Client: The target is a putative transcriptional regulator from Klebsiella.

Target sequence: MPGSDYFGATKTWEHLGEVQSEVVRFEVRFPSDKEQSSLLIDADAPVYDFVRLRLLNGEPVSLDLTVMPVGLVPGLNKSHLESSVFRYIQETLGLKLMGSYRVVRAMKPDELDKLHLHCDLTDPVLEVEQVIYLEDGTPLEYAHCHYRYDHGGIILVNNG

Starting nanobody, numbered sequentially along the chain: EVQLVESGGGLVQTGGSLRLSCTASGSISSFVAMGWYRQVPGTQYELVAGILSNGDTRYEDSVKGRFTISRDNAKNTLYLQMNSLKPEDTGMYYCAGLLFTGSSYSWGQGTQVTVSS

In silico complex, binder last:
Amino acid sequence: MPGSDYFGATKTWEHLGEVQSEVVRFEVRFPSDKEQSSLLIDADAPVYDFVRLRLLNGEPVSLDLTVMPVGLVPGLNKSHLESSVFRYIQETLGLKLMGSYRVVRAMKPDELDKLHLHCDLTDPVLEVEQVIYLEDGTPLEYAHCHYRYDHGGIILVNNG
Amino acid sequence: EVQLVESGGGLVQTGGSLRLSCTASGSISSFVAMGWYRQVPGTQYELVAGILSNGDTRYEDSVKGRFTISRDNAKNTLYLQMNSLKPEDTGMYYCAGLLFTGSSYSWGQGTQVTVSS
Repeated sequence: MPGSDYFGATKTWEHLGEVQSEVVRFEVRFPSDKEQSSLLIDADAPVYDFVRLRLLNGEPVSLDLTVMPVGLVPGLNKSHLESSVFRYIQETLGLKLMGSYRVVRAMKPDELDKLHLHCDLTDPVLEVEQVIYLEDGTPLEYAHCHYRYDHGGIILVNNG
Repeated sequence: EVQLVESGGGLVQTGGSLRLSCTASGSISSFVAMGWYRQVPGTQYELVAGILSNGDTRYEDSVKGRFTISRDNAKNTLYLQMNSLKPEDTGMYYCAGLLFTGSSYSWGQGTQVTVSS
């Protein structure tokens, strides 16, 4: 999409209503093997592990499970998570985002989806598994974004 | 800038124990992560043990159950207790840490551990 805020749920959904974010979890921990390979980091590199519930006009729309290397995003705190993590990264830290790699799946809701997105066992969930990169190719974010079937979708345009 | 200084290395026989200490010129509580690294001649540096500000730890597989990392904020010191030492543990051991506000690790000068047969 055109615009300077291509990355970030706040800017993505502002045209549809008021966007809010609730922090479900915010921790620092050592990375898993999958996170090490996805972020190209070693086992000793600490990561932020945070979960945000995204609301549009008070309605839960997505649950974002995010992992970022602490060393790339020093000083990240809960206030950034409640407003805009990407604004902090781009405007305060001066880092430039370039691209992403995404895998999109239909799946059954997990326990966090049931609790925070209020999914029934029979409701499908759209999962977007992604890596977001800095302009120099360094992986910045490894995330799993879960959308309720009635609030999420992916638009793909093929200009052949 | 925060300086890290290691001590406690030396010569020990197989099966023996050593305790390494690392003191910081600033507050050790300013580090989000700290660890002990070693270099065996002809190899790359490897993490031996790491500890996060919340107390979570990680160990290299070959030292699990034998080595214990700990922090003592009151003494401003990071420790590595090394038990059941093997000749393969011989190497230069370094203390390193990442500040909450930093983007790169601070490193000490190293302390030699030599385990004789």

Consultant: Every structure here, and every gain, loss or lack of change in binding, is a computed estimate rather than a measurement.

Client: What does R58Y, in the binder's CDR2, do?

Consultant: It is predicted to weaken binding greatly. Binder Arg58 lies against target Phe30 and Ala43 and hydrogen-bonds to the backbone of Pro31 and Ala43. With tyrosine, no reliable binding arrangement emerges, perhaps because the rigid ring cannot reproduce those bonds. The starting design remains the template for mutation.

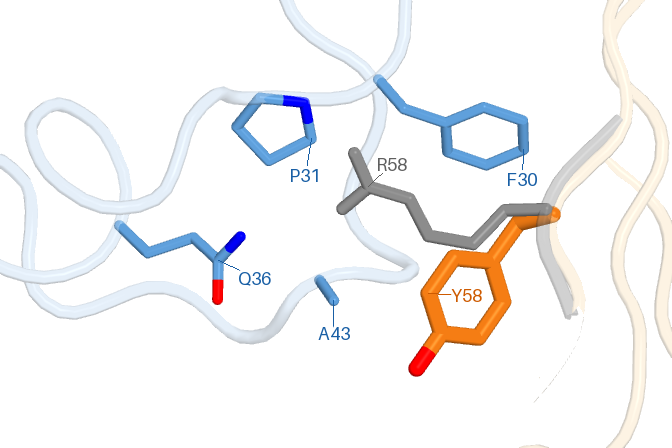
R58Y overlaid on the template's pose, with the old side chain gray, the new one orange, and target Phe30, Pro31, Gln36 and Ala43 blue. These views use one predicted model apiece and draw its polar contacts as dashes; the text follows the consensus of the predictions, so the two can differ.

Client: And A33Y, in CDR1?

Consultant: This design is a far better predicted binder and becomes the template. Alanine touches only target Pro46, whereas tyrosine also reaches Phe30 and Asp44. The ring probably fills space that a methyl group leaves empty, outweighing the loss of a hydrogen bond from binder Tyr105 to the backbone of target Asp44.

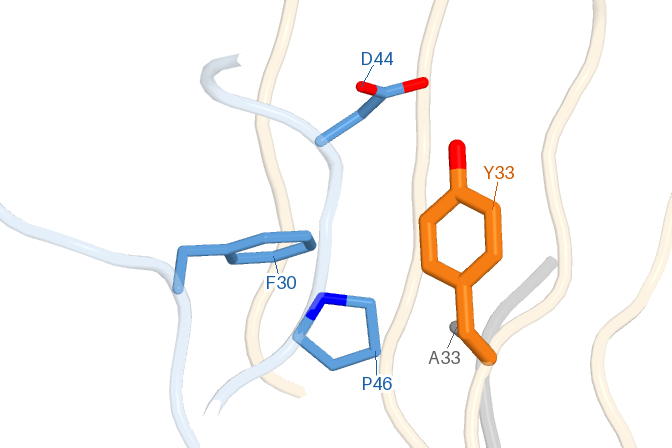
A33Y with target Phe30, Asp44 and Pro46.

Client: What about Y33D at the same position?

Consultant: It is predicted to destabilize the complex severely, so Tyr33 stays. The ring's contacts with target Phe30, Asp44 and Pro46 are given up, and the binder can no longer be placed with confidence. Aspartate may also be repelled by the negative charge of Asp44.

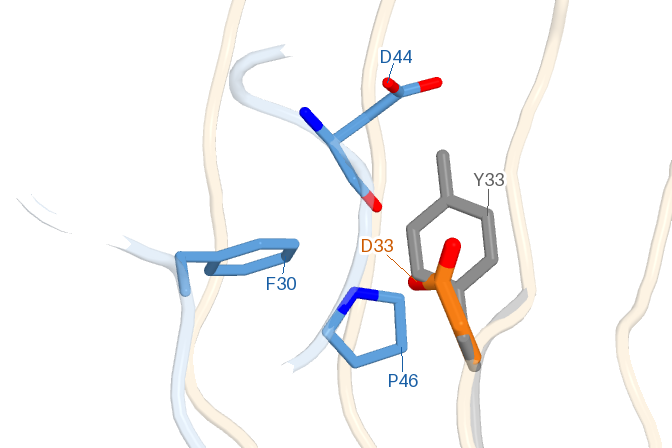
Y33D overlaid on the template's pose, beside target Phe30, Asp44 and Pro46.

Client: How does G102L, in CDR3, fare?

Consultant: It is a much poorer predicted binder, and the template keeps glycine. Binder Gly102 only grazes target Gly71 and Pro74, and leucine only grazes Pro74. These marginal contacts do not explain so large a loss.

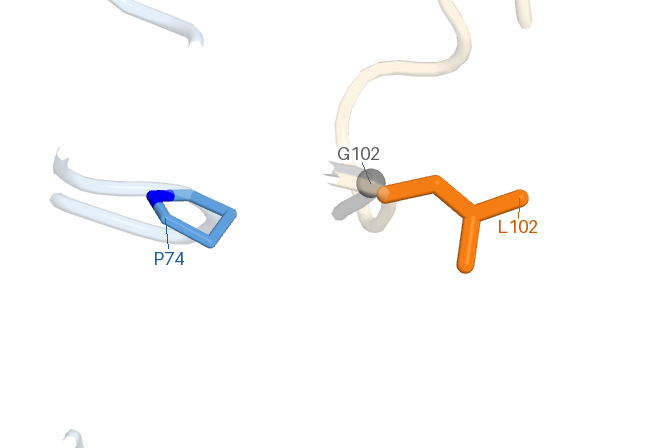
G102L near target Pro74.

Client: What happens with R58A?

Consultant: Predicted binding weakens sharply, and Arg58 stays. Alanine has neither the length to lie along target Phe30 and Ala43 nor side-chain donors for hydrogen bonds to the target backbone. That plausibly explains why the design has no dependable pose.

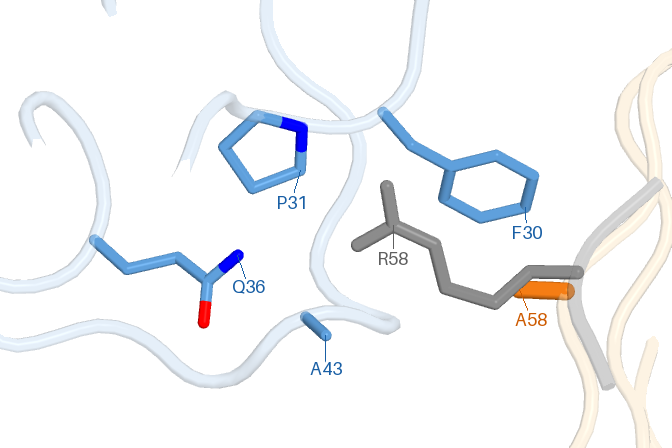
R58A with target Phe30, Pro31, Gln36 and Ala43.

Client: And Y105D, in CDR3?

Consultant: The mutation is predicted to destabilize the complex greatly and is dropped. In the template, binder Tyr105 just brushes target Asp44, Ala45 and Pro46; with aspartate, the binder's placement becomes uncertain. Since little direct contact is at stake, a likely cause is the new negative charge near Asp44.

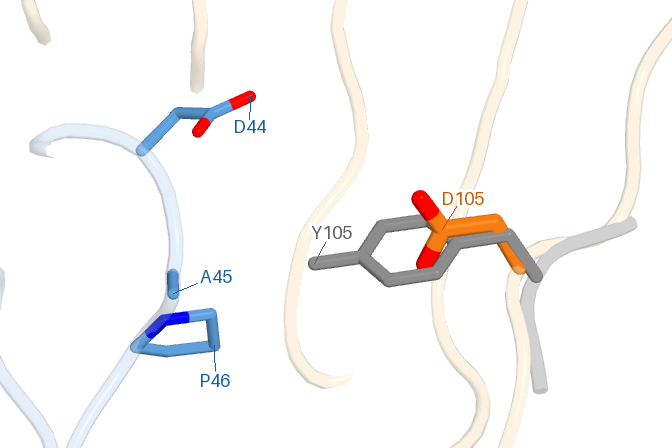
Y105D beside target Asp44, Ala45 and Pro46.

Client: What does G102F do?

Consultant: It gives a far poorer predicted binder, so the template is unchanged. Glycine's faint contacts with target Gly71 and Pro74 give way to a complex too uncertain to interpret. Taken with leucine, this suggests that the loop accommodates large side chains badly here.

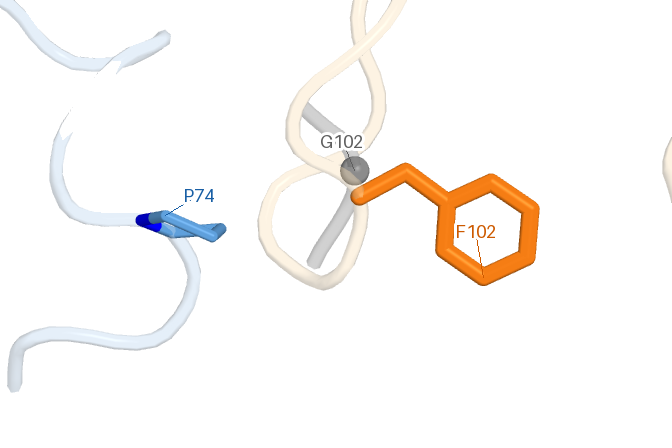
G102F near target Pro74.

Client: How about F100W, also in CDR3?

Consultant: It is predicted to strengthen binding, and Trp100 joins Tyr33 in the template. Both phenylalanine and tryptophan form a main-chain hydrogen bond with the backbone of target Gly75, but tryptophan also rests against target Val28. Its larger ring system probably helps by covering that nonpolar side chain while the backbone pairing stays intact.

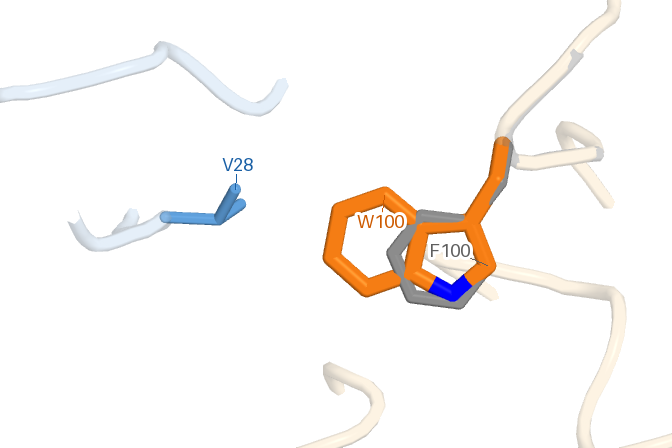
F100W with target Val28.

Client: What comes of T57S, in CDR2?

Consultant: Predicted binding is essentially unchanged, and the template keeps Thr57. Either residue makes only glancing contact with target Phe30, so threonine's extra methyl group seems to contribute little.

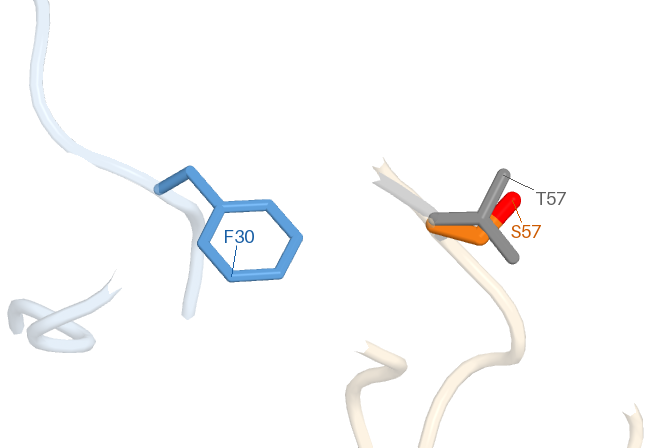
T57S near target Phe30.

Client: And G102V?

Consultant: Its predicted effect is about neutral, so Gly102 stays. Valine skims target Pro74 and loses glycine's slight touch on Gly71. It may be small enough to fit where leucine and phenylalanine do not, although those designs also lack Trp100, so the comparison is imperfect.

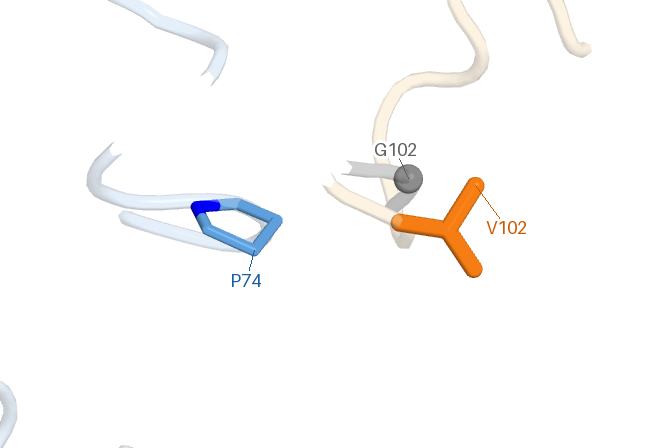
G102V beside target Pro74.

Client: What about the neighbouring mutation, S103I?

Consultant: This is a poorer predicted binder, and Ser103 is retained. Serine hardly meets target Gly71 and Pro74, while isoleucine sits against Pro74. The added contact does not explain the loss; possibly a branched, nonpolar side chain suits this part of CDR3 less well.

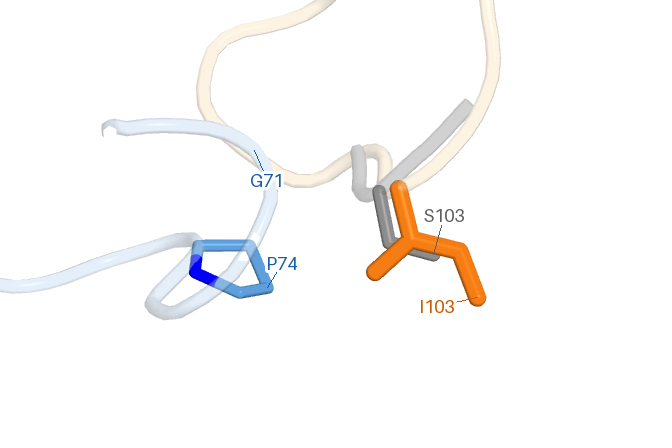
S103I with target Gly71 and Pro74.

Client: How does L52Y, in CDR2, turn out?

Consultant: It is predicted to weaken binding drastically and is not carried forward. Binder Leu52 nestles against target Arg29 and Phe30, whereas the tyrosine design yields no trustworthy pose. A longer, rigid ring may be too much for the space that leucine occupies.

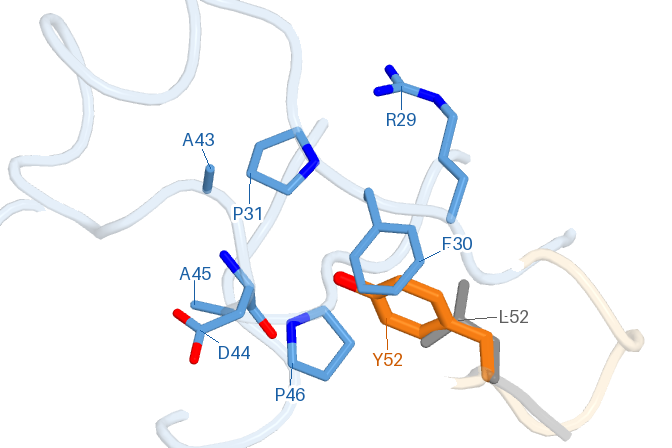
L52Y overlaid on the template's pose, among target Arg29 to Pro31 and Ala43 to Pro46.

Client: And R58E?

Consultant: A large destabilization of the complex is predicted, so Arg58 remains. Arginine contacts target Phe30 and Ala43 and, in this template, hydrogen-bonds to the Ala43 backbone. Glutamate leaves the binding geometry unresolved. It cannot donate that bond and may be repelled by target Asp44, though the tyrosine and alanine designs suggest that losing arginine is costly in itself.

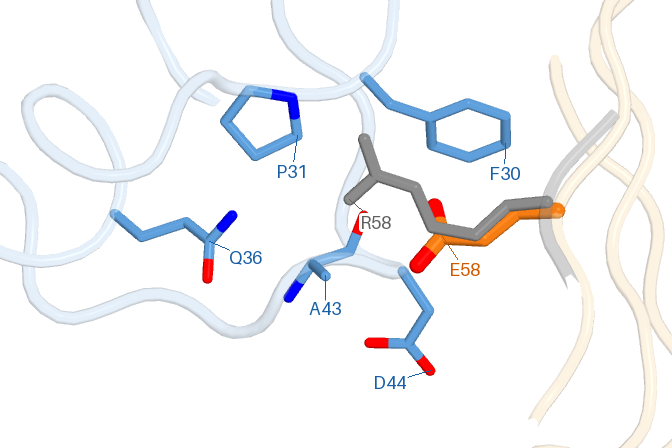
R58E with target Phe30, Pro31, Gln36, Ala43 and Asp44.

Client: What does L52M do?

Consultant: It is predicted to weaken binding, and the template keeps Leu52. Methionine preserves leucine's contacts with target Arg29 and Phe30 and adds Val28 and Pro46. Elsewhere, binder Asp56 now meets target Phe30, and binder Tyr105 regains its hydrogen bond to the target Asp44 backbone. These gains leave the loss unexplained, although leucine's compact branched shape may fit better than either a flexible chain or a ring.

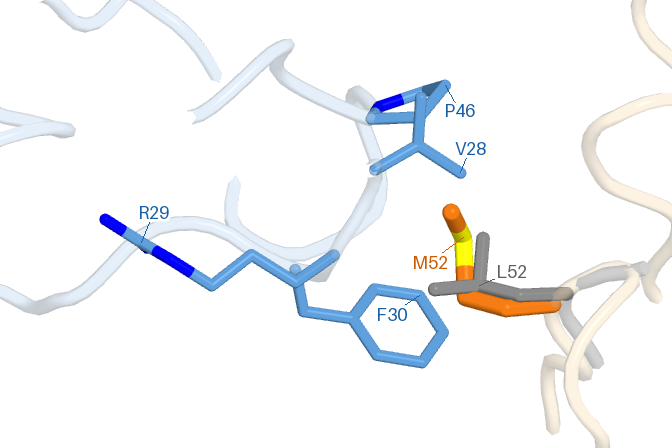
L52M among target Val28, Arg29, Phe30 and Pro46.

Client: How about Y33N, back in CDR1?

Consultant: The design is a much poorer predicted binder, so Tyr33 is kept. Asparagine still touches target Pro46 and forms a hydrogen bond to the Asp44 backbone, while binder Val32 picks up target Val70. However, the ring's packing against target Phe30 and Asp44 is gone. With alanine and aspartate also far behind tyrosine, broad aromatic contact appears to matter most here.

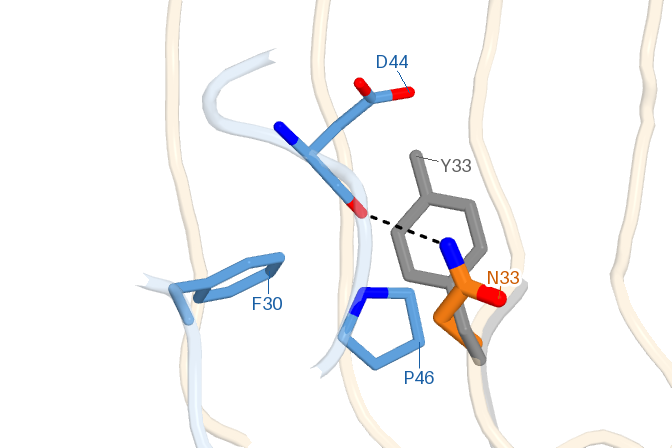
Y33N with target Phe30, Asp44 and Pro46.

Client: And G102A?

Consultant: It makes no appreciable difference to predicted binding, and glycine stays. Alanine, like glycine, only brushes target Gly71 and Pro74. This fits a peripheral position that tolerates smaller side chains without gaining from them.

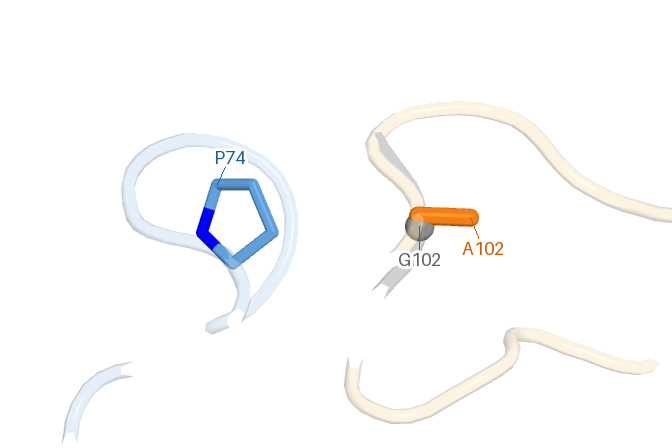
G102A near target Pro74.

Client: What happens with Y105R?

Consultant: It is predicted to stabilize the complex and enters the template. Where tyrosine only skirts target Asp44, Ala45 and Pro46, arginine forms a salt bridge with Asp44 and a hydrogen bond to its backbone. Binder Tyr37, in the framework, also regains close contact with Asp44. Charge pairing is the likely benefit, which agrees with the large predicted loss for aspartate at this position.

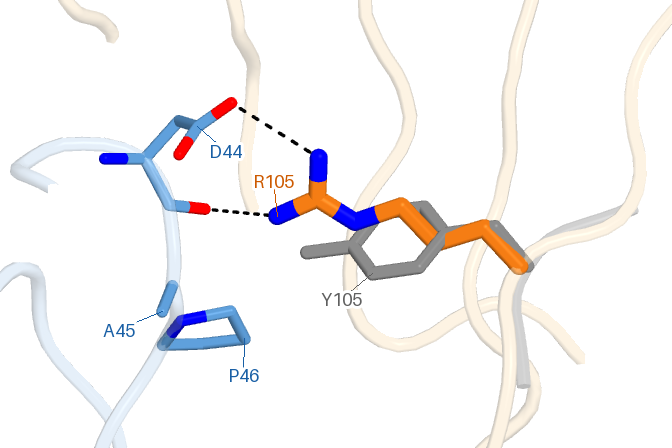
Y105R beside target Asp44, Ala45 and Pro46.

Client: Which design is best overall?

Consultant: A33Y+F100W+Y105R, a far better predicted binder than the starting nanobody, with a confidently modelled interface.

Its sequence: EVQLVESGGGLVQTGGSLRLSCTASGSISSFVYMGWYRQVPGTQYELVAGILSNGDTRYEDSVKGRFTISRDNAKNTLYLQMNSLKPEDTGMYYCAGLLWTGSSRSWGQGTQVTVSS

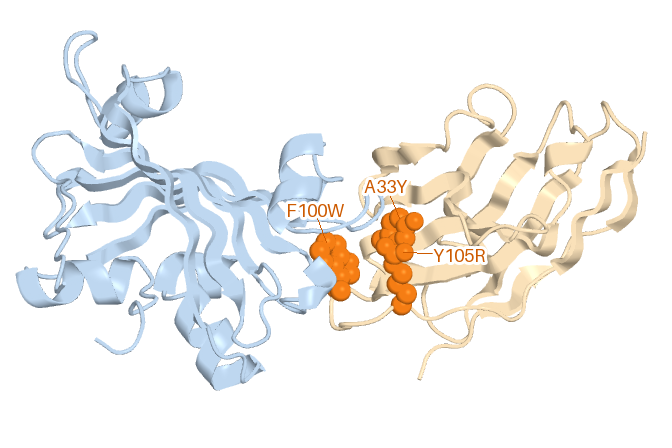
The whole final complex, with the target pale blue, the binder pale orange and the side chains of A33Y+F100W+Y105R as orange spheres.

Client: What does this target want from a binder?

Consultant: The predictions favor close packing over target Val28, Phe30 and Pro46, together with polar partners for Ala43 and Asp44. On the binder, that means tyrosine's ring at 33, a compact leucine at 52, arginine at 58 to reach the target backbone, tryptophan at 100 to cover Val28, and positively charged arginine at 105 to pair with Asp44.

In the final model, binder Tyr37 and Leu47 also contact target Asp44, binder Val32 and Asn54 engage target Val28, and binder Leu98 lies against target Pro46 and Val70. None of these binder positions is varied, so their preferences are unknown.

The predictions disfavor acidic residues at binder positions 33, 58 and 105, smaller replacements for Tyr33, tyrosine or alanine at 58, and tyrosine or methionine at 52. At the edge near target Pro74, they favor keeping binder positions 102 and 103 small, since added nonpolar bulk there brings no predicted gain and can be costly.